The target is the DUF6036 family nucleotidyltransferase from Roseivirga pacifica, possibly a single domain of it, and the binder is an 87-residue minibinder.

Target sequence: MNNLFNPDFIDFLTCFNRFGVKYILVGGYSVVLHGYPRTTGDMDLWTECSKENYGSIVRAFDCFDLPVFDMTEDNFLDTENLNVFRFGRPPVAIDLITKVTGLDFASAWNRKEVASFEGLSVNYLHLSDLKTTKLATGRPKDINDLQNLE

Starting binder sequence: RRKLTPEERERMRRELEERREAVERRGEADEEDIQAIRRIYRKYFGETKFGRFLFRYLRFAEDQGYDLLEAIRQVLEMLLRVVDAAQ

Folding the sequences together gives this model.
Amino acid sequence: MNNLFNPDFIDFLTCFNRFGVKYILVGGYSVVLHGYPRTTGDMDLWTECSKENYGSIVRAFDCFDLPVFDMTEDNFLDTENLNVFRFGRPPVAIDLITKVTGLDFASAWNRKEVASFEGLSVNYLHLSDLKTTKLATGRPKDINDLQNLE
Amino acid sequence: RRKLTPEERERMRRELEERREAVERRGEADEEDIQAIRRIYRKYFGETKFGRFLFRYLRFAEDQGYDLLEAIRQVLEMLLRVVDAAQ
Repeated sequence: MNNLFNPDFIDFLTCFNRFGVKYILVGGYSVVLHGYPRTTGDMDLWTECSKENYGSIVRAFDCFDLPVFDMTEDNFLDTENLNVFRFGRPPVAIDLITKVTGLDFASAWNRKEVASFEGLSVNYLHLSDLKTTKLATGRPKDINDLQNLE
Repeated sequence: RRKLTPEERERMRRELEERREAVERRGEADEEDIQAIRRIYRKYFGETKFGRFLFRYLRFAEDQGYDLLEAIRQVLEMLLRVVDAAQ
């Protein structure tokens, strides 16, 4: 509970919040936040795919001392060819996701939930949206998550 | 993020490449390699959030019995890209 996020993920999200990045936590951490405790390693962040948000992300990366490498404005905005940018390696990776099948960012943003951990606000998927993503992917672990999410 | 002079970039690049060559010659990696890479990074960038994240990753890989040689290869390649981005 007190150790839900590793310290590096806390620092990363602190930088995101500081620069106003629009993001919603998805994937395994969002399942845990909805009350199904299970092991998760990677942090999956669905980010608004916009020029303004890209600029905020660049400033947040600088705050974290992380280069953006090959994530340029052009390829960040090109959701037809690239939807995920990974920083690190499993089981300790941060994924920036620019498109989630079955959901619209603006709508999910309006429904998003916020949790507080050690003074850090964390945006995460509303339960209904989380279930939508699990139904859309349908992997065995996704079906297992659905069974444990009311 | 700290900028490096052209001379600093070349020196750091050489140090990273020497460590990569040493690791490849042995065909294995150990904690001494982790510490050597950490010393190179800290020499040029000091203590940074990214640096802490990166070396905690290497410690985790070693502690959990993951392929440390491959983890070190990936970190060295990433740091060479960091050097190029530090202009």

Every structure and every outcome below is computed, not measured: binding effects are judged from predicted models of the complex and how favorable their interfaces look.

## Mutant 1: positions 1, 53 and 71

The starting design is the first parent. This mutant carries three changes: alanine in place of Arg1, leucine in place of Phe53 and valine in place of Ala71. In the parent, Arg1, in a loop, lies against the target's Asp65 and Pro67. Phe53, on helix 3, packs against the target's Asp8 and Phe64, while Ala71, on helix 4, only grazes the target's Arg89.

Together the changes are predicted to be damaging, so the parent stays. The model does not place the new side chains reliably enough to read their contacts. The shorter side chains at 1 and 53 probably fill less space against the target, but the three effects cannot be separated.

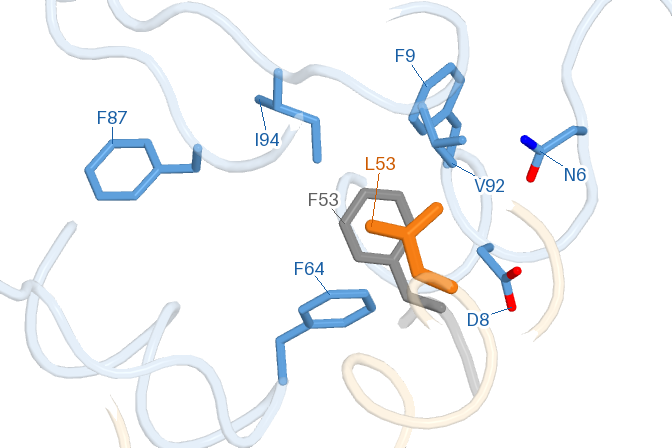
Leucine in place of the binder's Phe53, with the old side chain gray, the new one orange and target residues including Asp8, Phe64 and Phe87 blue. Throughout, dashed lines are the polar contacts of just the one model drawn; the text follows the consensus of the predictions, so the two can differ.

## Mutant 2: position 53

Here histidine in place of Phe53 is the only change. The parent's phenylalanine packs against the target's Asp8, on one helix, and Phe64, on another.

Predicted affinity is lower, and the parent is kept. The histidine's own contacts are too uncertain to describe. A likely reason is polarity: histidine is still aromatic, but it is less greasy than phenylalanine and a poorer partner for Phe64.

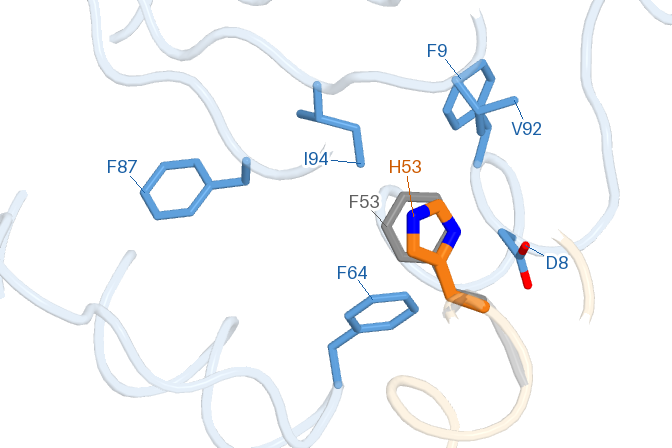
Histidine in place of the binder's Phe53, near the target's Asp8, Phe64, Phe87 and Val92.

## Mutant 3: positions 1, 49 and 81

Three changes come together: tyrosine in place of Arg1, leucine in place of Lys49 and lysine in place of Arg81. Arg1 rests on the target's Asp65 and Pro67. Lys49, on helix 3, packs on the target's Phe64, and its backbone hydrogen-bonds to Asp65. Arg81, on helix 4, packs on the target's Phe69 and forms a salt bridge with Asp70.

The trio is predicted to destabilize the complex, and none of it is carried forward. No new contact can be read with confidence. Two of the changes remove a positive charge near the target's acidic Asp65, which may contribute, though the mutant cannot show which change matters.

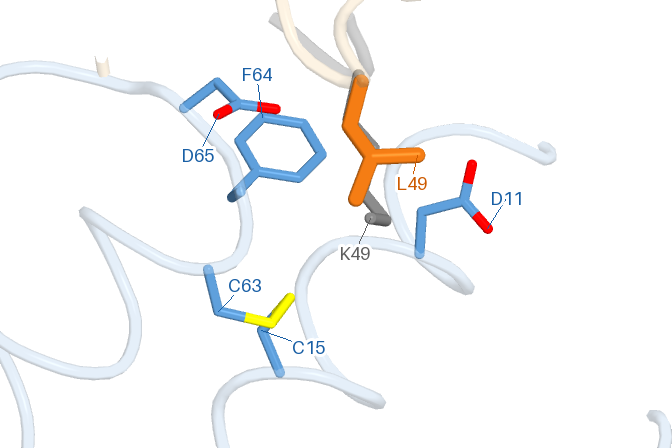
Leucine in place of the binder's Lys49, near the target's Asp11, Cys63, Phe64 and Asp65.

## Mutant 4: position 53

The change is arginine in place of Phe53, the helix 3 residue that sits against the target's Asp8 and Phe64.

This is predicted to diminish binding, so phenylalanine remains in the parent. The arginine's position is unclear in the model. A positive charge might have suited Asp8, but it probably fits poorly beside the greasy Phe64.

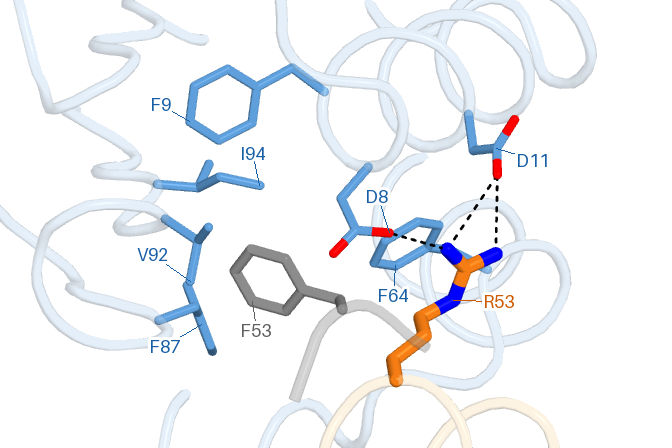
Arginine in place of the binder's Phe53, near the target's Asp8, Asp11, Phe64 and Phe87.

## Mutant 5: position 56

Isoleucine in place of Arg56 is the single change. On helix 3, Arg56 packs on the target's Asp8 and forms a salt bridge with it.

Predicted binding is weaker, and the parent does not change. Although the isoleucine's contacts are not resolved, it has no charge and so cannot form that salt bridge, which is the likely reason.

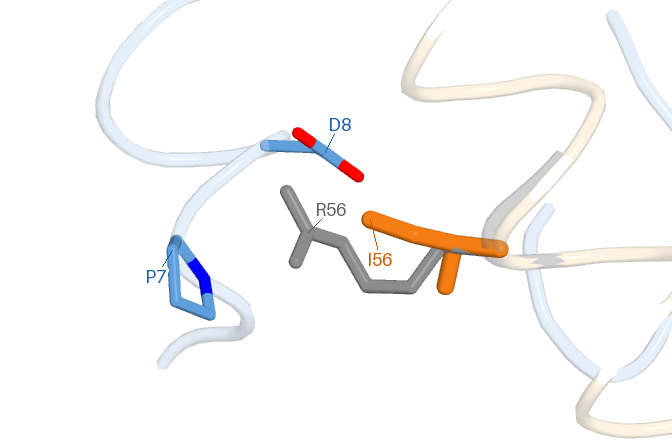
Isoleucine in place of the binder's Arg56, near the target's Pro7 and Asp8.

## Mutant 6: position 49

This mutant has phenylalanine in place of Lys49. The lysine packs on the target's Phe64, while its backbone hydrogen-bonds to Asp65.

The change is predicted to be damaging; Lys49 stays. Where the new ring settles is uncertain. One might expect two aromatic rings to pair well, but phenylalanine lacks lysine's positive charge, which probably suits the acidic residues nearby.

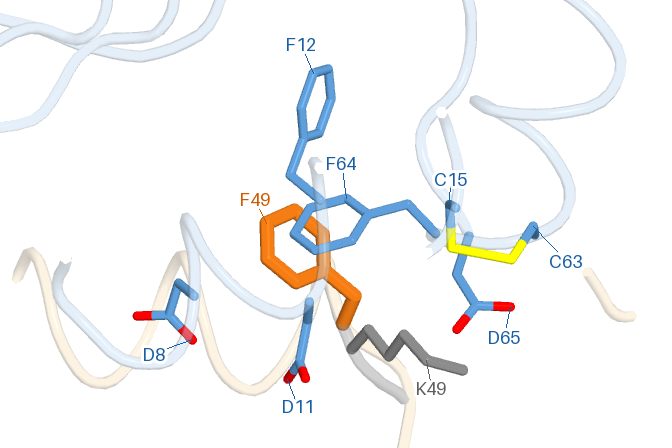
Phenylalanine in place of the binder's Lys49, laid onto the earlier design's pose, near the target's Asp11, Cys63, Phe64 and Asp65.

## Mutant 7: position 52

Now the change is tyrosine in place of Arg52. This helix 3 arginine forms salt bridges with two acids on one target helix, Asp8 and Asp11.

Predicted affinity is lower than the parent's, and the arginine is retained. The tyrosine cannot be placed with confidence. Being uncharged, it cannot replace either salt bridge, and that probably explains the result.

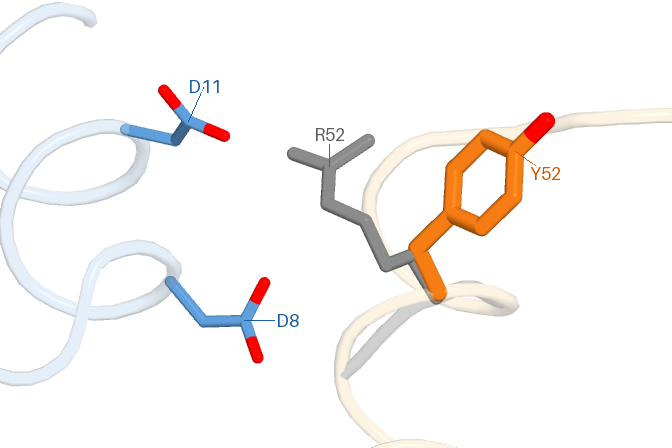
Tyrosine in place of the binder's Arg52, near the target's Asp8 and Asp11.

## Mutant 8: position 57

The change is methionine in place of Tyr57. In the parent, this helix 3 tyrosine packs on the target's Arg89, in a loop, and on neighboring Val92.

This change is predicted to be advantageous, and methionine 57 enters the parent. Met57 still packs on Val92 but no longer on Arg89. Elsewhere, the side chain of Lys49 now hydrogen-bonds to the backbone of the target's Cys63, and Met78 shifts from the target's Phe69 to Gly88. These mixed shifts do not clearly explain the result.

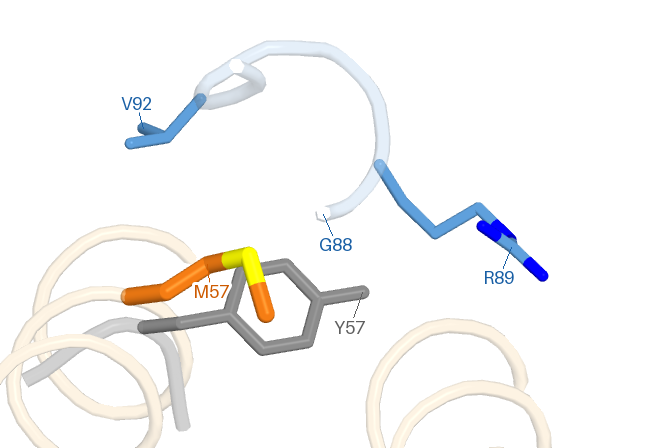
Methionine in place of the binder's Tyr57, near the target's Gly88, Arg89 and Val92.

## Mutant 9: position 49

With the new parent, the change is alanine in place of Lys49. The lysine side chain packs on the target's Phe64 and hydrogen-bonds to the backbone of Cys63; the residue's own backbone hydrogen-bonds to Asp65.

Predicted binding is much weaker, so the lysine stays. The model gives no dependable contacts for the alanine. Its small, uncharged side chain can neither reach as far nor make the hydrogen bond to Cys63, a likely cause.

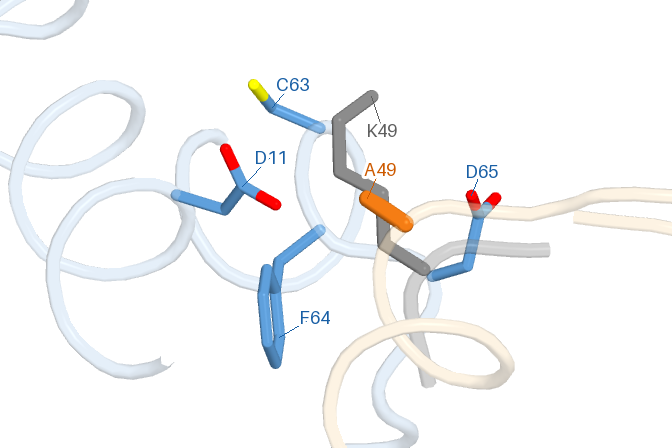
Alanine in place of the binder's Lys49, near the target's Asp11, Cys63, Phe64 and Asp65.

## Mutant 10: positions 50, 66 and 81

This mutant combines isoleucine in place of Phe50, tryptophan in place of Tyr66 and aspartate in place of Arg81. Phe50, on helix 3, packs on the target's Asp65, Leu66 and Pro67 and shares a backbone-to-backbone hydrogen bond with Phe64. Tyr66, in a loop, packs on the target's Pro91. Arg81 packs on the target's Phe69 and pairs with Asp70.

The combination is predicted to be strongly damaging, and all three changes are dropped. None of the new residues is reliably placed. Aspartate 81 would set a negative charge near the target's negative Asp70, a plausible contributor, but the other two changes may matter as well.

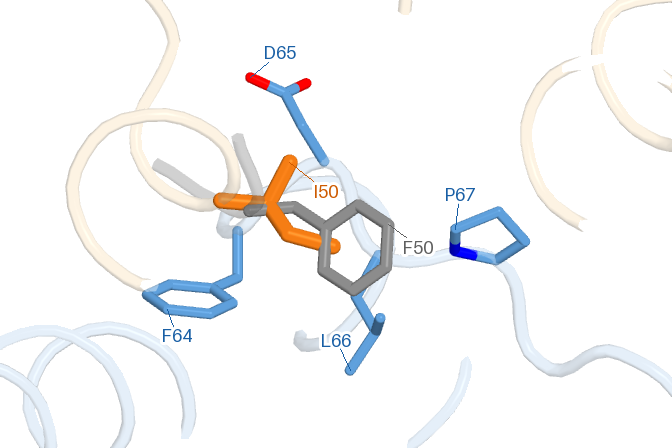
Isoleucine in place of the binder's Phe50, near the target's Phe64, Asp65, Leu66 and Pro67.

## Mutant 11: position 81

Threonine in place of Arg81 is the only change. The arginine packs on the target's Phe69 and forms a salt bridge with Asp70.

The mutant is predicted to bind less strongly, and the parent keeps its arginine. Thr81 still packs on Phe69, but the salt bridge is gone. New contacts appear elsewhere: Arg56 with the target's Asp8, Gln74 with Arg89 and Met78 with Phe69. Since they do not rescue the prediction, the missing charge pair is the likeliest reason.

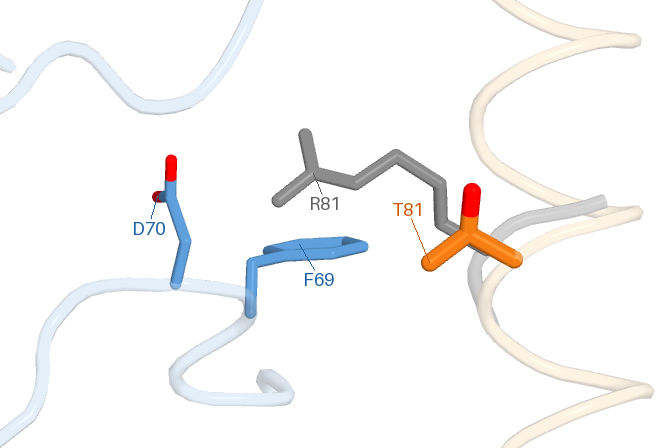
Threonine in place of the binder's Arg81, near the target's Phe69 and Asp70.

## Mutant 12: position 78

The change is glutamine in place of Met78, a helix 4 residue that packs on the target's Gly88.

Predicted affinity falls, and Met78 is kept. Gln78 makes only glancing contact with the target's Phe69, Gly88 and Arg89. Glutamine is similar in length to methionine but more polar, so it is probably less at home against this surface.

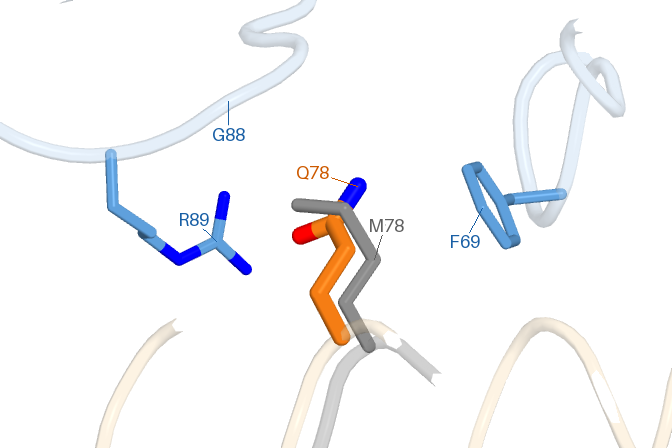
Glutamine in place of the binder's Met78, near the target's Phe69, Gly88 and Arg89.

## Mutant 13: positions 60, 74 and 81

The three changes are tryptophan in place of Phe60, glutamate in place of Gln74 and isoleucine in place of Arg81. Phe60, on helix 3, packs on the target's Pro91 and Val92. Gln74, on helix 4, packs on the target's Arg89, and Arg81 contacts Phe69 and Asp70.

Together they are predicted to destabilize the complex strongly, and the parent stands. The new side chains have no trustworthy placement. Isoleucine cannot keep the charge pair with Asp70, which may be part of the cause; the shares of the other two changes are unknown.

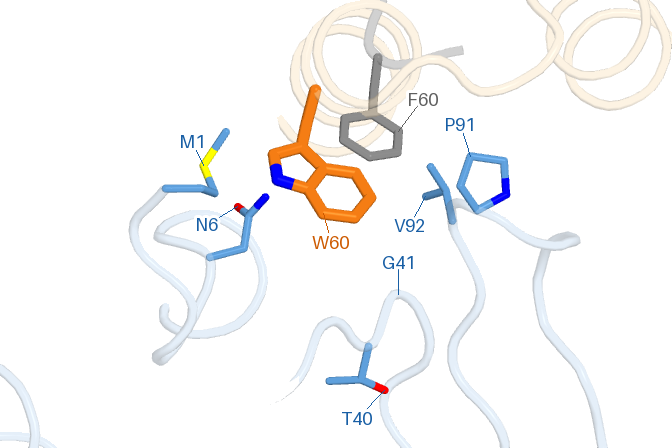
Tryptophan in place of the binder's Phe60, near the target's Asn6, Thr40, Pro91 and Val92.

## Mutant 14: position 71

Here the change is histidine in place of Ala71. This helix 4 alanine has no steady contact with the target.

The histidine is predicted to boost binding and joins the parent. His71 packs on the target's Arg89, and its side chain hydrogen-bonds to the backbone of Pro90. Met78 also moves from Gly88 back to Phe69. The likely reason is that a larger, polar side chain makes contacts the small alanine could not.

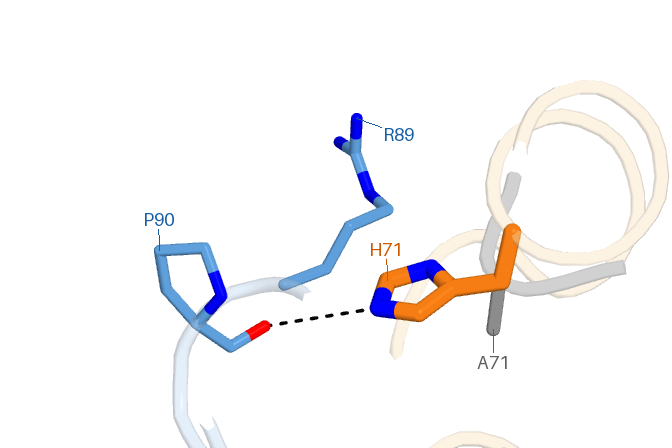
Histidine in place of the binder's Ala71, near the target's Arg89 and Pro90.

## Mutant 15: position 74

The change is phenylalanine in place of Gln74, which packs on the target's Arg89 from helix 4.

Predicted binding is far stronger, and phenylalanine 74 is carried forward. It packs on Gly88 as well as Arg89. A broad aromatic ring probably covers this patch better than glutamine, and it can also stack favorably on an arginine.

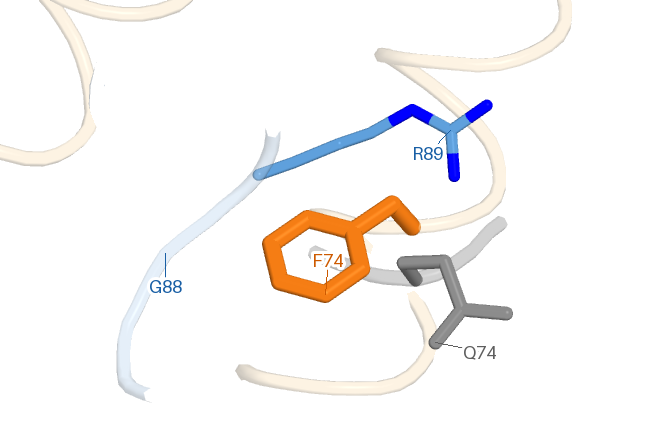
Phenylalanine in place of the binder's Gln74, near the target's Gly88 and Arg89.

## Mutant 16: positions 20, 50 and 60

Three changes arrive at once: leucine in place of Arg20, leucine in place of Phe50 and glutamate in place of Phe60. Arg20, on helix 1, has no steady contact with the target. Phe50 packs on the target's Asp65 and Leu66 and shares a backbone hydrogen bond with Phe64. Phe60 packs on Pro91 and Val92.

As a set they are predicted to be advantageous, and all three enter the parent. Leu20 still touches nothing on the target, Leu50 keeps all of Phe50's contacts, and Glu60 keeps Val92 but not Pro91. Nearby, Arg52 forms a salt bridge with the target's Asp11, and Arg56 packs on Asn6 and Pro7. These added contacts may help, but the mutant cannot say which change is responsible.

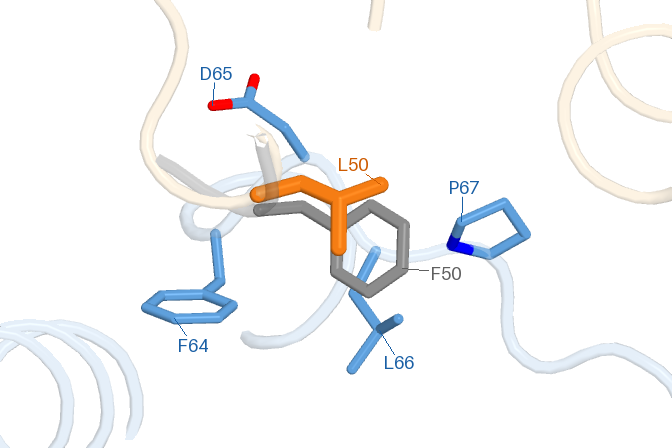
Leucine in place of the binder's Phe50, near the target's Phe64, Asp65, Leu66 and Pro67.

## Mutant 17: position 37

Valine in place of Ile37 is the change, on helix 2, where the isoleucine has no steady contact with the target.

It is predicted to be tolerated, with affinity about the same, and the parent keeps isoleucine. Val37 does not touch the target either, though Arg1 no longer packs on the target's Leu66. Exchanging one greasy side chain for a slightly smaller one away from the interface would be expected to matter little.

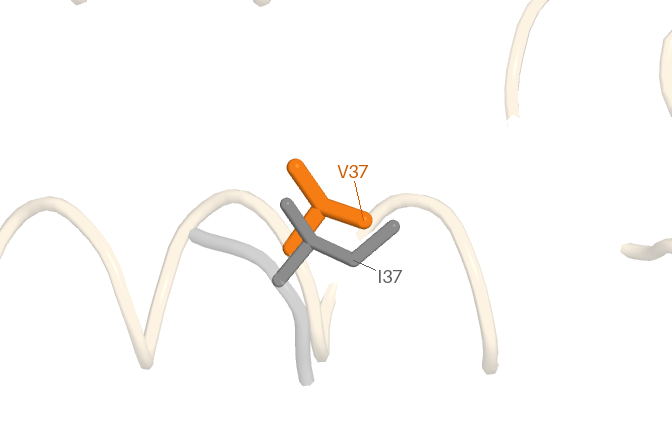
Valine in place of the binder's Ile37, with no target residue close enough to be drawn.

## Mutant 18: position 49

The change is leucine in place of Lys49, now tested alone. In the current parent, the lysine packs on the target's Asp11, Cys15 and Phe64, and its backbone hydrogen-bonds to Asp65.

Predicted affinity is lower, and the lysine remains. Leu49 keeps the backbone hydrogen bond and the packing on Asp11 and Phe64, but not on Cys15; Phe53 also loses its contact with the target's Phe87. Leucine's lack of a positive charge beside Asp11 is a likely reason.

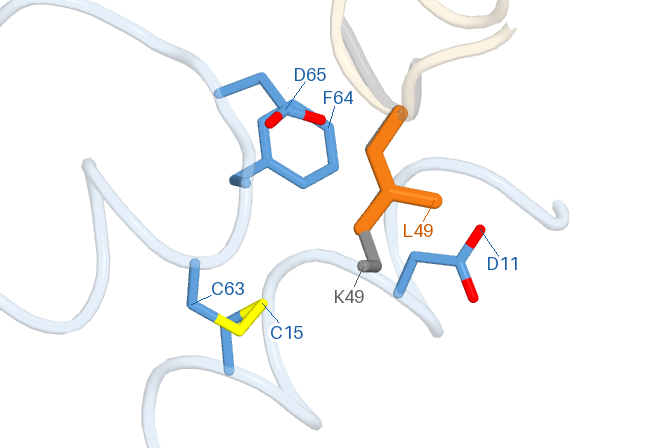
Leucine in place of the binder's Lys49, near the target's Asp11, Cys15, Phe64 and Asp65.

## The best design

The best design is the parent left after the last mutant. It differs from the start by leucine 20, leucine 50, methionine 57, glutamate 60, histidine 71 and phenylalanine 74, and its predicted binding is far stronger.

Final binder sequence: RRKLTPEERERMRRELEERLEAVERRGEADEEDIQAIRRIYRKYFGETKLGRFLFRMLREAEDQGYDLLEHIRFVLEMLLRVVDAAQ

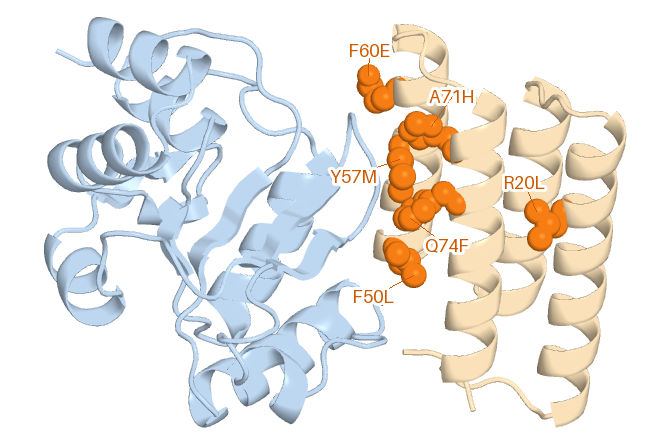
The whole final complex, with the target pale blue, the binder pale orange and the side chains that differ from the start shown as orange spheres.

## What this target wants from a binder

The predictions favor positive charge facing the target's acidic residues. Arginine at 52 and 56 suits Asp8 and Asp11, and arginine at 81 suits Asp70; uncharged replacements tested alone at each position are predicted to weaken binding. Lysine is favored at 49, where alanine, phenylalanine and leucine all do worse alone. Arg1 also pairs with Asp62 in the final model, but it was changed only alongside other residues, so its importance is unsettled.

Between these charges, the predictions favor greasy side chains. Phenylalanine at 53 fits among the target's Phe64, Phe87, Val92 and Ile94, and histidine or arginine there is unfavorable. Methionine is preferred to tyrosine at 57 and to glutamine at 78.

Around the target's Gly88, Arg89 and Pro90, phenylalanine at 74 and histidine at 71 are favored, with the change at 74 giving the largest predicted benefit of any single change. Leucine at 50 and glutamate at 60 belong to a favorable set, but their separate effects are unknown, as are those of isoleucine at 50 and tryptophan at 60 in unfavorable sets.

The main things to avoid, then, are giving up positive charge opposite the acids and putting polar or charged side chains into the greasy contact at 53.